The starting design is a 74-residue helical minibinder that lays its second helix across a nuclear transport factor 2 family protein from Phenylobacterium sp.

Target sequence: MTIETDLLALEDQFWTGGPEAYIAHADASCLVVFAGMAAVMDRDAIAKTAEKGRWKDVRLTPTGFLQLAPSVAVVAYDAEATRKDGAAHKARVSSTYVKRDDGWKLAAHQQTEIAAEET

Starting sequence: SIEDVFELFSDLLKKAKNQVKTREEMIKAMESLKKFALDFGRNNAGYTEKELKELEKMFNELSAEFLKEFEKEH

Co-folded model of the target and the binder:
């Protein structure tokens, strides 16, 4: 049982769950980073967009872990998932967590999309 | 739904409208927010290409309205 394993389980809940995953396991504000821009976003607003079932066949493959402080950790993984129309999604992910009194909370999330090639 | 992501980013666009001074700054802000909204839809919300095209259309229509309002006020 490791912090890395715990955080990857939380990441799985963010991919496979609905709004309740964000309400339970995200910090009040999260830095969200994509290729074009980054922004700090409210947890409650992100949660509204997190429709359960939006991702199928989710597979997270760990690629890194760094604990910066007793209450601050970063997990990295490659994500594979299928959209509801069957199209593939692949991304390299890093997520930063802060430990609060009631558990680890997502504080930053970054994805670098990887081309889903079949060759 | 697409409307959830659209409303999230339309609020950000309204705030940017109040902070920019020129038409060129407004256009740049709107394009940056559109890019981020599409990235969010694609990578976080799991939108299909059809849903992304619809979201982009909604954002383009809102941006055109904001540009018209901006030009009337300036």
């Amino acid at each position: 049982m490791t912090i890395e394993t715990d955080l990857l389980a939380l990441e799985d809940q963010f991919w496979t769950g609905g709004p309740e995953a964000y309400i339970a396991h995200a910090d009040a504000s999260c830095l969200v980073v994509f290729a074009g821009m980054a922004a700090v976003m409210d947890r409650d607003a992100i949660a509204k967009t997190a429709e359960k079932g939006r991702w199928k066949d989710v597979r997270l493959t760990p690629t890194g872990f760094l604990q910066l402080a007793p209450s601050v950790a970063v997990v990295a993984y490659d994500a594979e998932a299928t959209r509801k129309d069957g199209a593939a999604h692949k991304a390299r992910v890093s997520s930063t967590y802060v430990k609060r009194d009631d558990g680890w909370k997502l504080a930053a999330h970054q994805q670098t999309e990887i081309a889903a090639e079949e060759t | 739904s697409i409307e959830d992501v659209f409303e999230l980013f339309s609020d950000l666009l309204k705030k940017a409208k109040n902070q920019v001074k020129t038409r060129e700054e407004m256009i740049k802000a709107m394009e940056s927010l559109k890019k981020f909204a599409l990235d969010f839809g694609r990578n976080n919300a799991g939108y299909t290409e059809k849903e992304l095209k619809e979201l982009e259309k909604m954002f383009n229509e809102l941006s055109a309205e904001f540009l018209k309002e901006f030009e009337k006020e300036h």

All structures and binding effects here come from computation, not measurement. Binder Phe36 and Phe40 cover a hydrophobic patch around target Phe34 and Met41, with helix 1 along its edge. Binder Arg42, Asn43 and Asn44 form backbone hydrogen bonds to the target, and the following loop reaches target Arg83 and Asp85. Each step modifies the template, the best design so far.

The first step is F40W/Y47E. Binder Phe40 rests on target Phe34, Met41, Ile46 and Thr49, while Tyr47 bonds through its backbone to target Arg83. The variant is predicted to bind about as well as the template, which stays. Tryptophan adds target Val32 and a hydrogen bond to Thr49, perhaps offset by lost helix 1 contacts. Glutamate keeps the backbone bond.

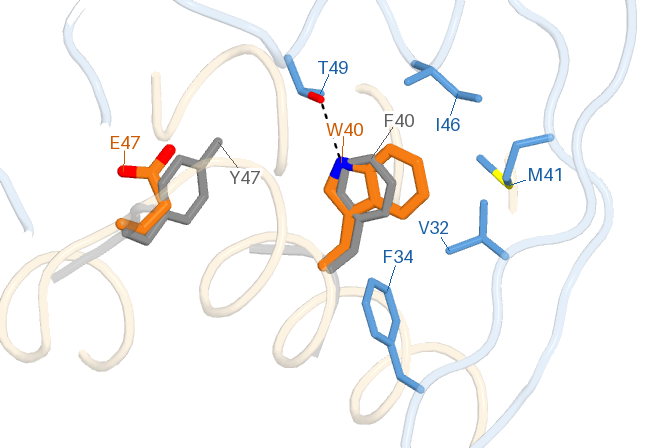
F40W/Y47E beside target Val32, Phe34, Met41, Ile46 and Thr49, with old side chains gray, new ones orange and target residues blue. Throughout, dashed lines are the polar contacts of just the one model drawn; the discussion ignores those that don't recur across predictions.

D4Q/L8D alters helix 1, where Asp4 grazes target Lys48 and Thr49, and Leu8 leans on target Met41. With both replacements in place, the binder is predicted to match the template. Each new side chain only brushes target Lys48, suggesting that the leucine's contact is dispensable.

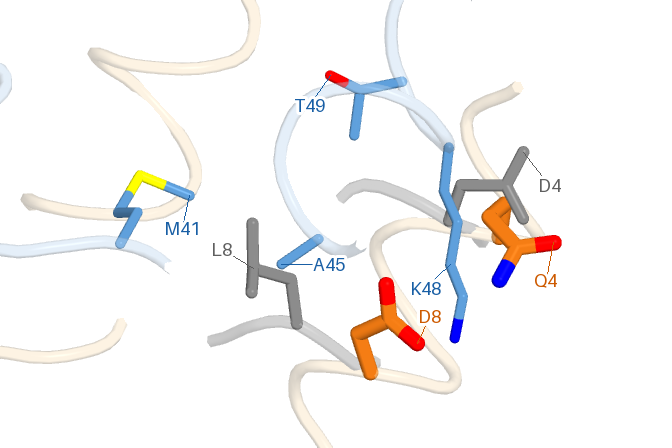
D4Q/L8D near target Met41, Ala45, Lys48 and Thr49.

F36V/T48K replaces Phe36, which spans target Val32, Phe34, Met37, Ala38, Ala39 and Met41, and Thr48, which touches target Asp85. The variant is expected to show weaker binding than the template. Valine reaches only target Met37. That lost coverage probably outweighs the lysine's new salt bridge to target Asp85, although neither replacement is tested alone.

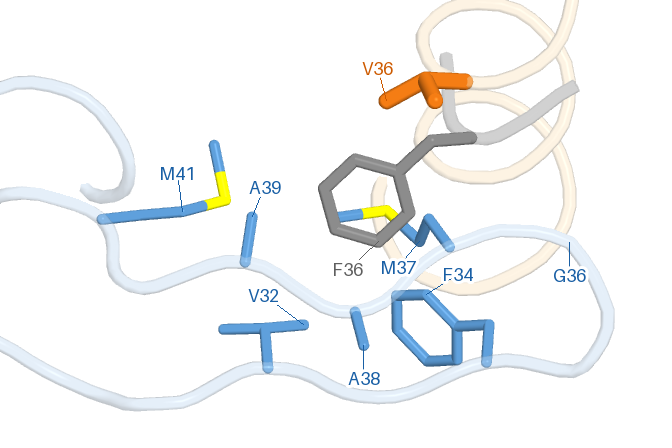
F36V against target Val32, Phe34, Met37 and Met41.

In V5Y/L33T, the outgoing Val5 touches target Thr49, and Leu33 touches target Met37. The modelled complex is about as tight as the template's. Tyrosine keeps the Thr49 contact, while threonine has no steady partner. Binder Ser32 now meets target Met37, which may compensate.

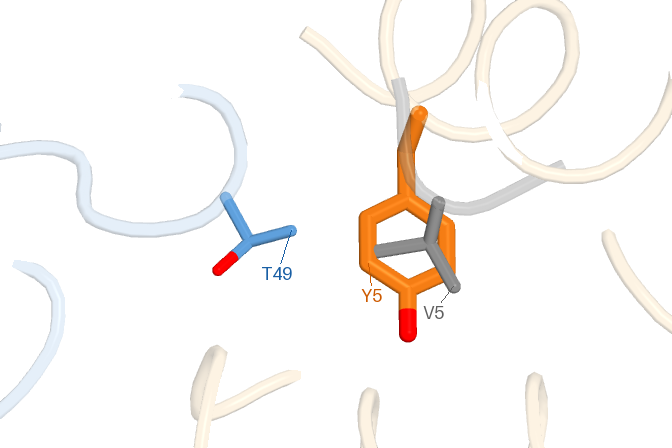
V5Y beside target Thr49.

L33D/E51Y changes the same leucine on target Met37, along with Glu51, which forms a salt bridge with target Lys84. The predicted binding outlook is strongly negative relative to the template. The binder cannot be placed reliably, so no contacts explain the result. A charge at the formerly hydrophobic position 33 might disturb helix packing, but the tyrosine could also contribute.

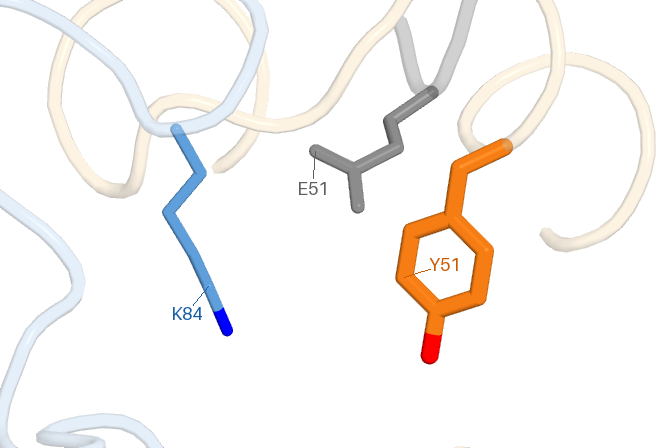
E51Y with target Lys84.

L8Y/N44W puts aromatics in place of Leu8, on target Met41, and Asn44, whose side chain hydrogen-bonds to target Tyr22. This variant is predicted to bind about as avidly as the template. Tryptophan reaches target Tyr22, Val32, Phe34, Ile46 and His109, and tyrosine adds target Ala45. However, binder Phe36 loses target Val32 and Phe34, so the new packing may simply displace the old.

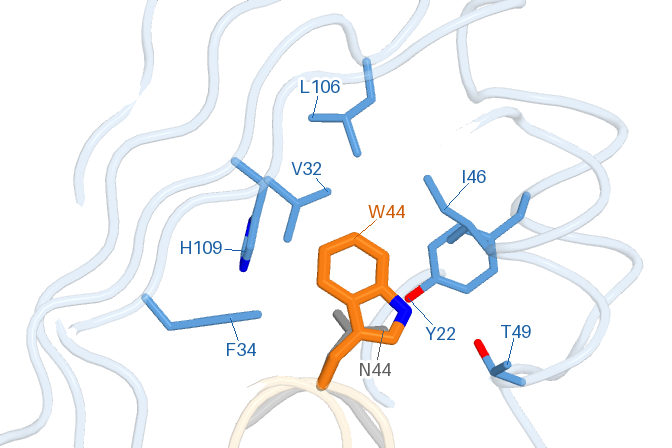
N44W among target Tyr22, Val32, Phe34, Ile46 and His109.

N44Y/T48V again replaces the asparagine bonded to target Tyr22, together with the threonine on target Asp85. With this pair, the binder is expected to underperform the template. Tyrosine preserves the hydrogen bonds and adds packing against target Tyr22, Phe34, Ile46 and His109, while valine touches target Arg83, Lys84 and Asp85. These richer contacts do not explain the decline.

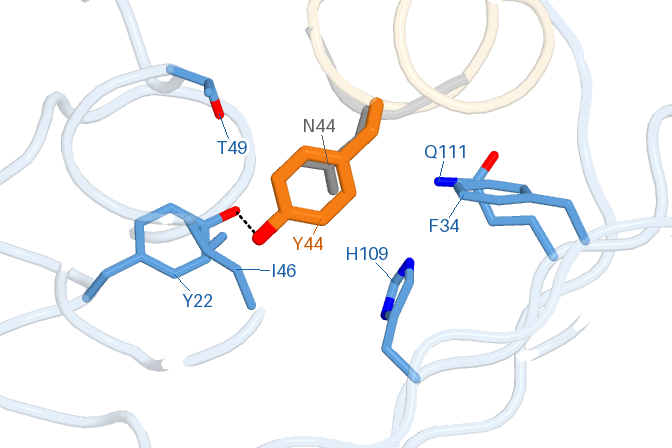
N44Y among target Tyr22, Phe34, Ile46 and His109.

F40L/T48V repeats the replacement beside target Asp85 and removes the ring lying on target Phe34, Met41, Ile46 and Thr49. Predicted binding is on par with the template, still the starting design. Leucine keeps all those partners but Ile46, so an aromatic seems optional here. T48V's presence in both steps hints that N44Y caused the previous decline, without isolating it.

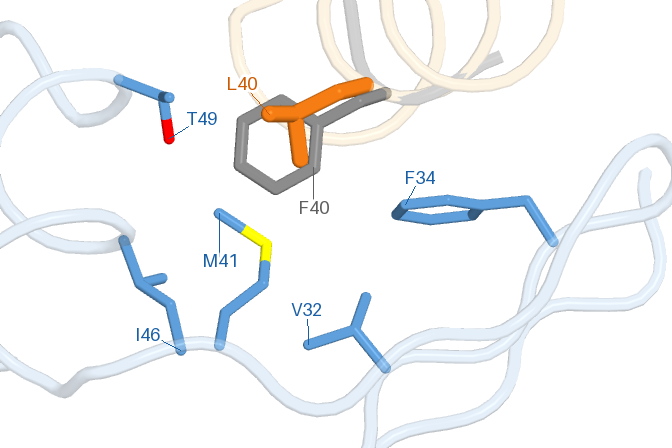
F40L against target Phe34, Met41, Ile46 and Thr49.

L33F/E51S returns to the leucine on target Met37 and the glutamate paired with target Lys84. The complex is computed to hold about as tightly as the template's. Phenylalanine retains Met37, whereas serine makes no lasting contact, so the salt bridge appears nonessential.

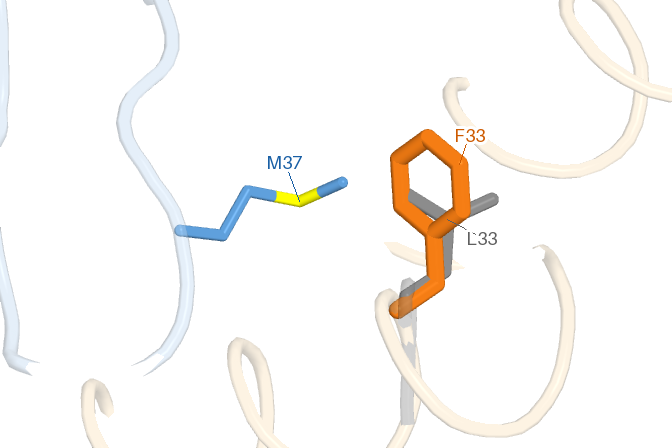
L33F beside target Met37.

N43Q/N44V changes neighbours in helix 2. Asn43 touches target Phe34 and His89, and Asn44 bonds to target Tyr22. The predicted outlook is positive, and this variant becomes the template. Glutamine extends its packing to target Gln111 and Glu113, valine trades the Tyr22 bond for contact with target Phe34, and both keep their backbone bonds. Longer reach and compact hydrophobic packing may each help.

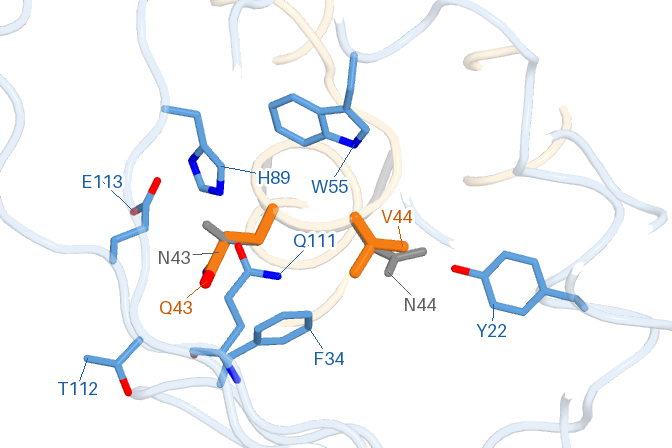
N43Q/N44V with target Tyr22, Phe34, His89, Gln111 and Glu113.

V44T/A45M replaces that valine on target Phe34, plus Ala45, which only skims target Thr49, Arg54 and Trp55. The variant is predicted to bind less avidly than the template. Methionine gains target Thr49, Ala50 and Arg54, but threonine loses Phe34. Swapping a methyl for a hydroxyl may spoil that nonpolar contact, or position 45 may tolerate bulk poorly.

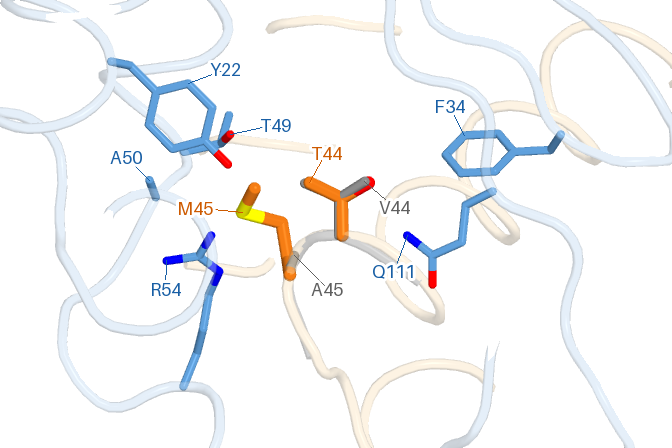
V44T/A45M near target Phe34, Thr49, Ala50 and Arg54.

F40I/A45Y changes the same lightly engaged alanine and the phenylalanine on target Phe34, Met41, Ile46 and Thr49. With these in place, the binder is predicted to fall short of the template. Isoleucine loses target Ile46 and Thr49, while tyrosine hydrogen-bonds to both, and binder Val44 loses its backbone bond to target Arg54. Thinner packing at 40 or crowding at 45 could be responsible.

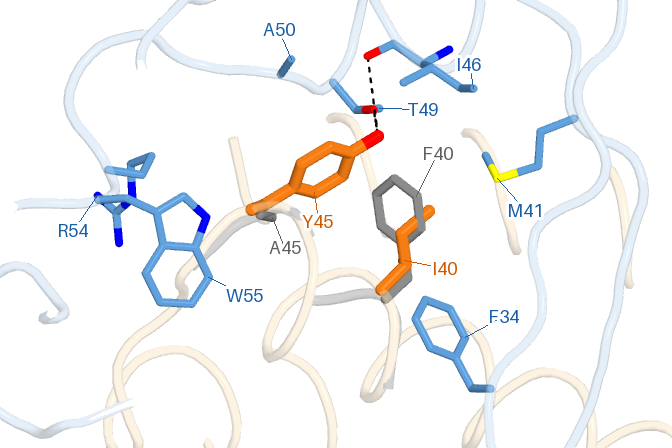
F40I/A45Y with target Phe34, Met41, Ile46, Thr49 and Arg54.

D39K/Q43M replaces Asp39, on target Phe34, and Gln43, on target Phe34, His89, Gln111 and Glu113. The variant is expected to show stronger binding than the template, and is carried forward. Lysine adds target Met37, and methionine adds target Thr112 while keeping glutamine's contacts. Both offer flexible nonpolar stretches that plausibly suit the surroundings of Phe34, though their contributions cannot be separated.

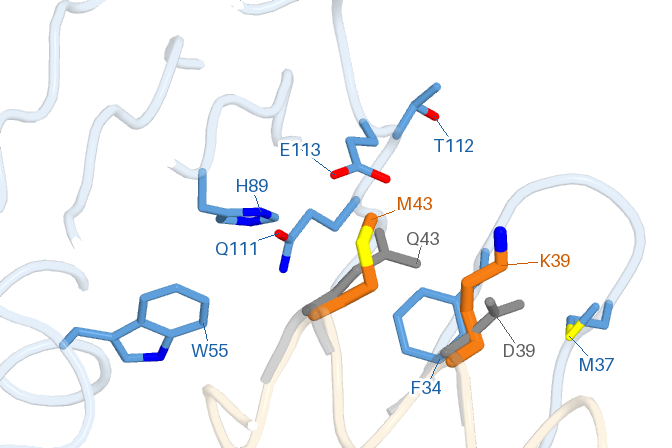
D39K/Q43M with target Phe34, Met37, His89, Gln111, Thr112 and Glu113.

F36L/K39L puts leucines in place of Phe36, spread across the hydrophobic patch, and Lys39, on target Phe34 and Met37. The modelled complex is less tight than the template's. Binder Leu39 keeps the lysine's partners, but Leu36 loses target Val32, Ala38, Ala39 and Met41. As with valine, a smaller side chain seems unable to stand in for the ring.

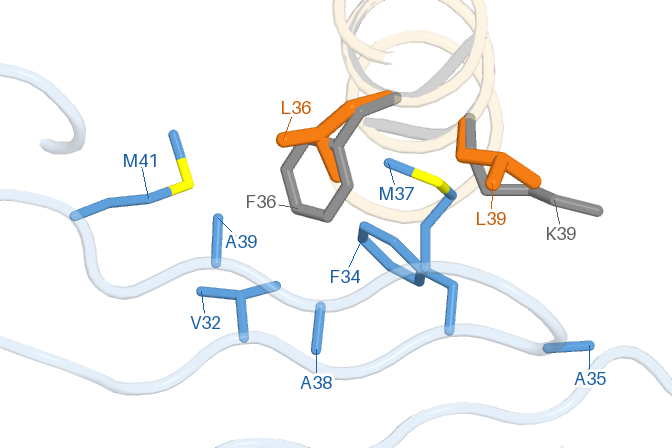
F36L/K39L over target Val32, Phe34, Met37, Ala38, Ala39 and Met41.

L8V/G41M changes binder Leu8, now on target Met41 and Ala45, and binder Gly41, which has no stable partner. The predicted outlook is favorable, making this the template. Valine sits against target Ala45 and Lys48, the new methionine and binder Phe9 meet target Thr49, and binder Phe40 gains target Val32. Better packing along this target helix may explain the gain, and replacing glycine may also steady the binder's helix 2.

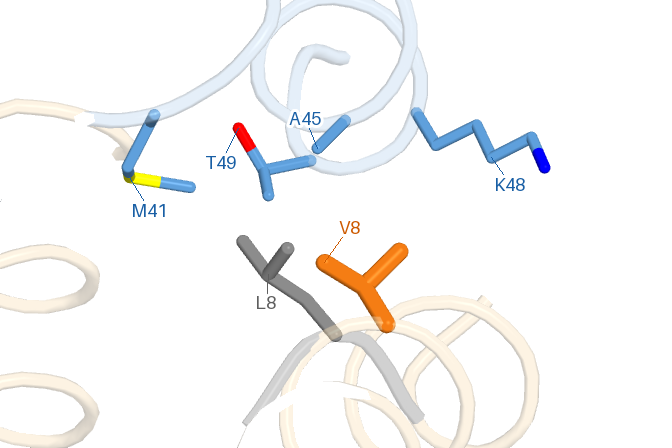
L8V near target Met41, Ala45, Lys48 and Thr49.

R42W/T48D replaces Arg42, salt-bridged to target Glu113 but close to the like-charged target Arg83, and Thr48, on target Asp85. The variant is expected to bind about as well as the template, which is retained. Tryptophan lies against Arg83 and hydrogen-bonds to Glu113, while aspartate brings negative charge beside Asp85. One repulsion may have been traded for another.

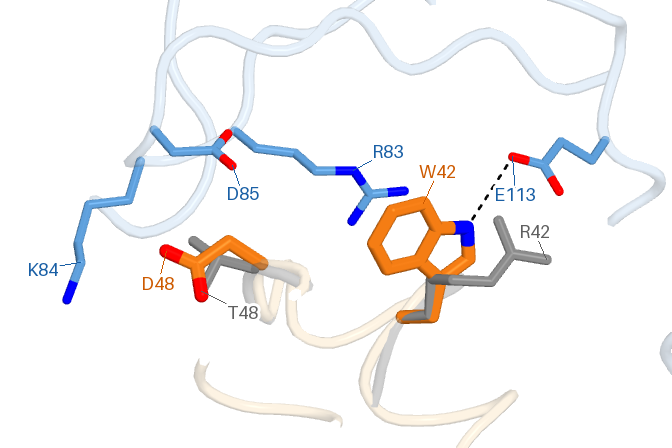
R42W/T48D with target Arg83, Lys84, Asp85 and Glu113.

The best design overall carries L8V/D39K/G41M/N43M/N44V. It is predicted to bind far better than the start, with a confidently modelled interface.

Final sequence: SIEDVFEVFSDLLKKAKNQVKTREEMIKAMESLKKFALKFMRMVAGYTEKELKELEKMFNELSAEFLKEFEKEH

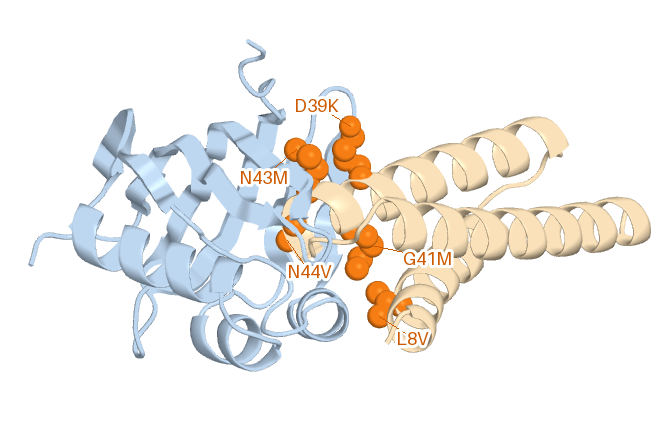
The final complex, with the target pale blue, the binder pale orange and side chains that differ from the start as orange spheres.

The predictions favor a binder that covers the hydrophobic surface around target Phe34, Met37 and Met41. On the binder, that means phenylalanine at 36 and a hydrophobic residue at 40 that reaches target Thr49, as phenylalanine, tryptophan and leucine do. Around these, they favor lysine at 39, methionine at 41 and 43, and compact valine at 8 and 44, each adopted as part of a pair. Backbone hydrogen bonds from binder positions 42 to 44 and 47 to target Arg83, Gln111 and Trp55 persist and look worth preserving, while individual salt bridges seem to matter less.

The predictions disfavor smaller aliphatic residues at binder position 36. With less certainty about which replacement is responsible, they also argue against aspartate at 33 combined with tyrosine at 51, isoleucine at 40, threonine or tyrosine at 44, and bulky residues at 45.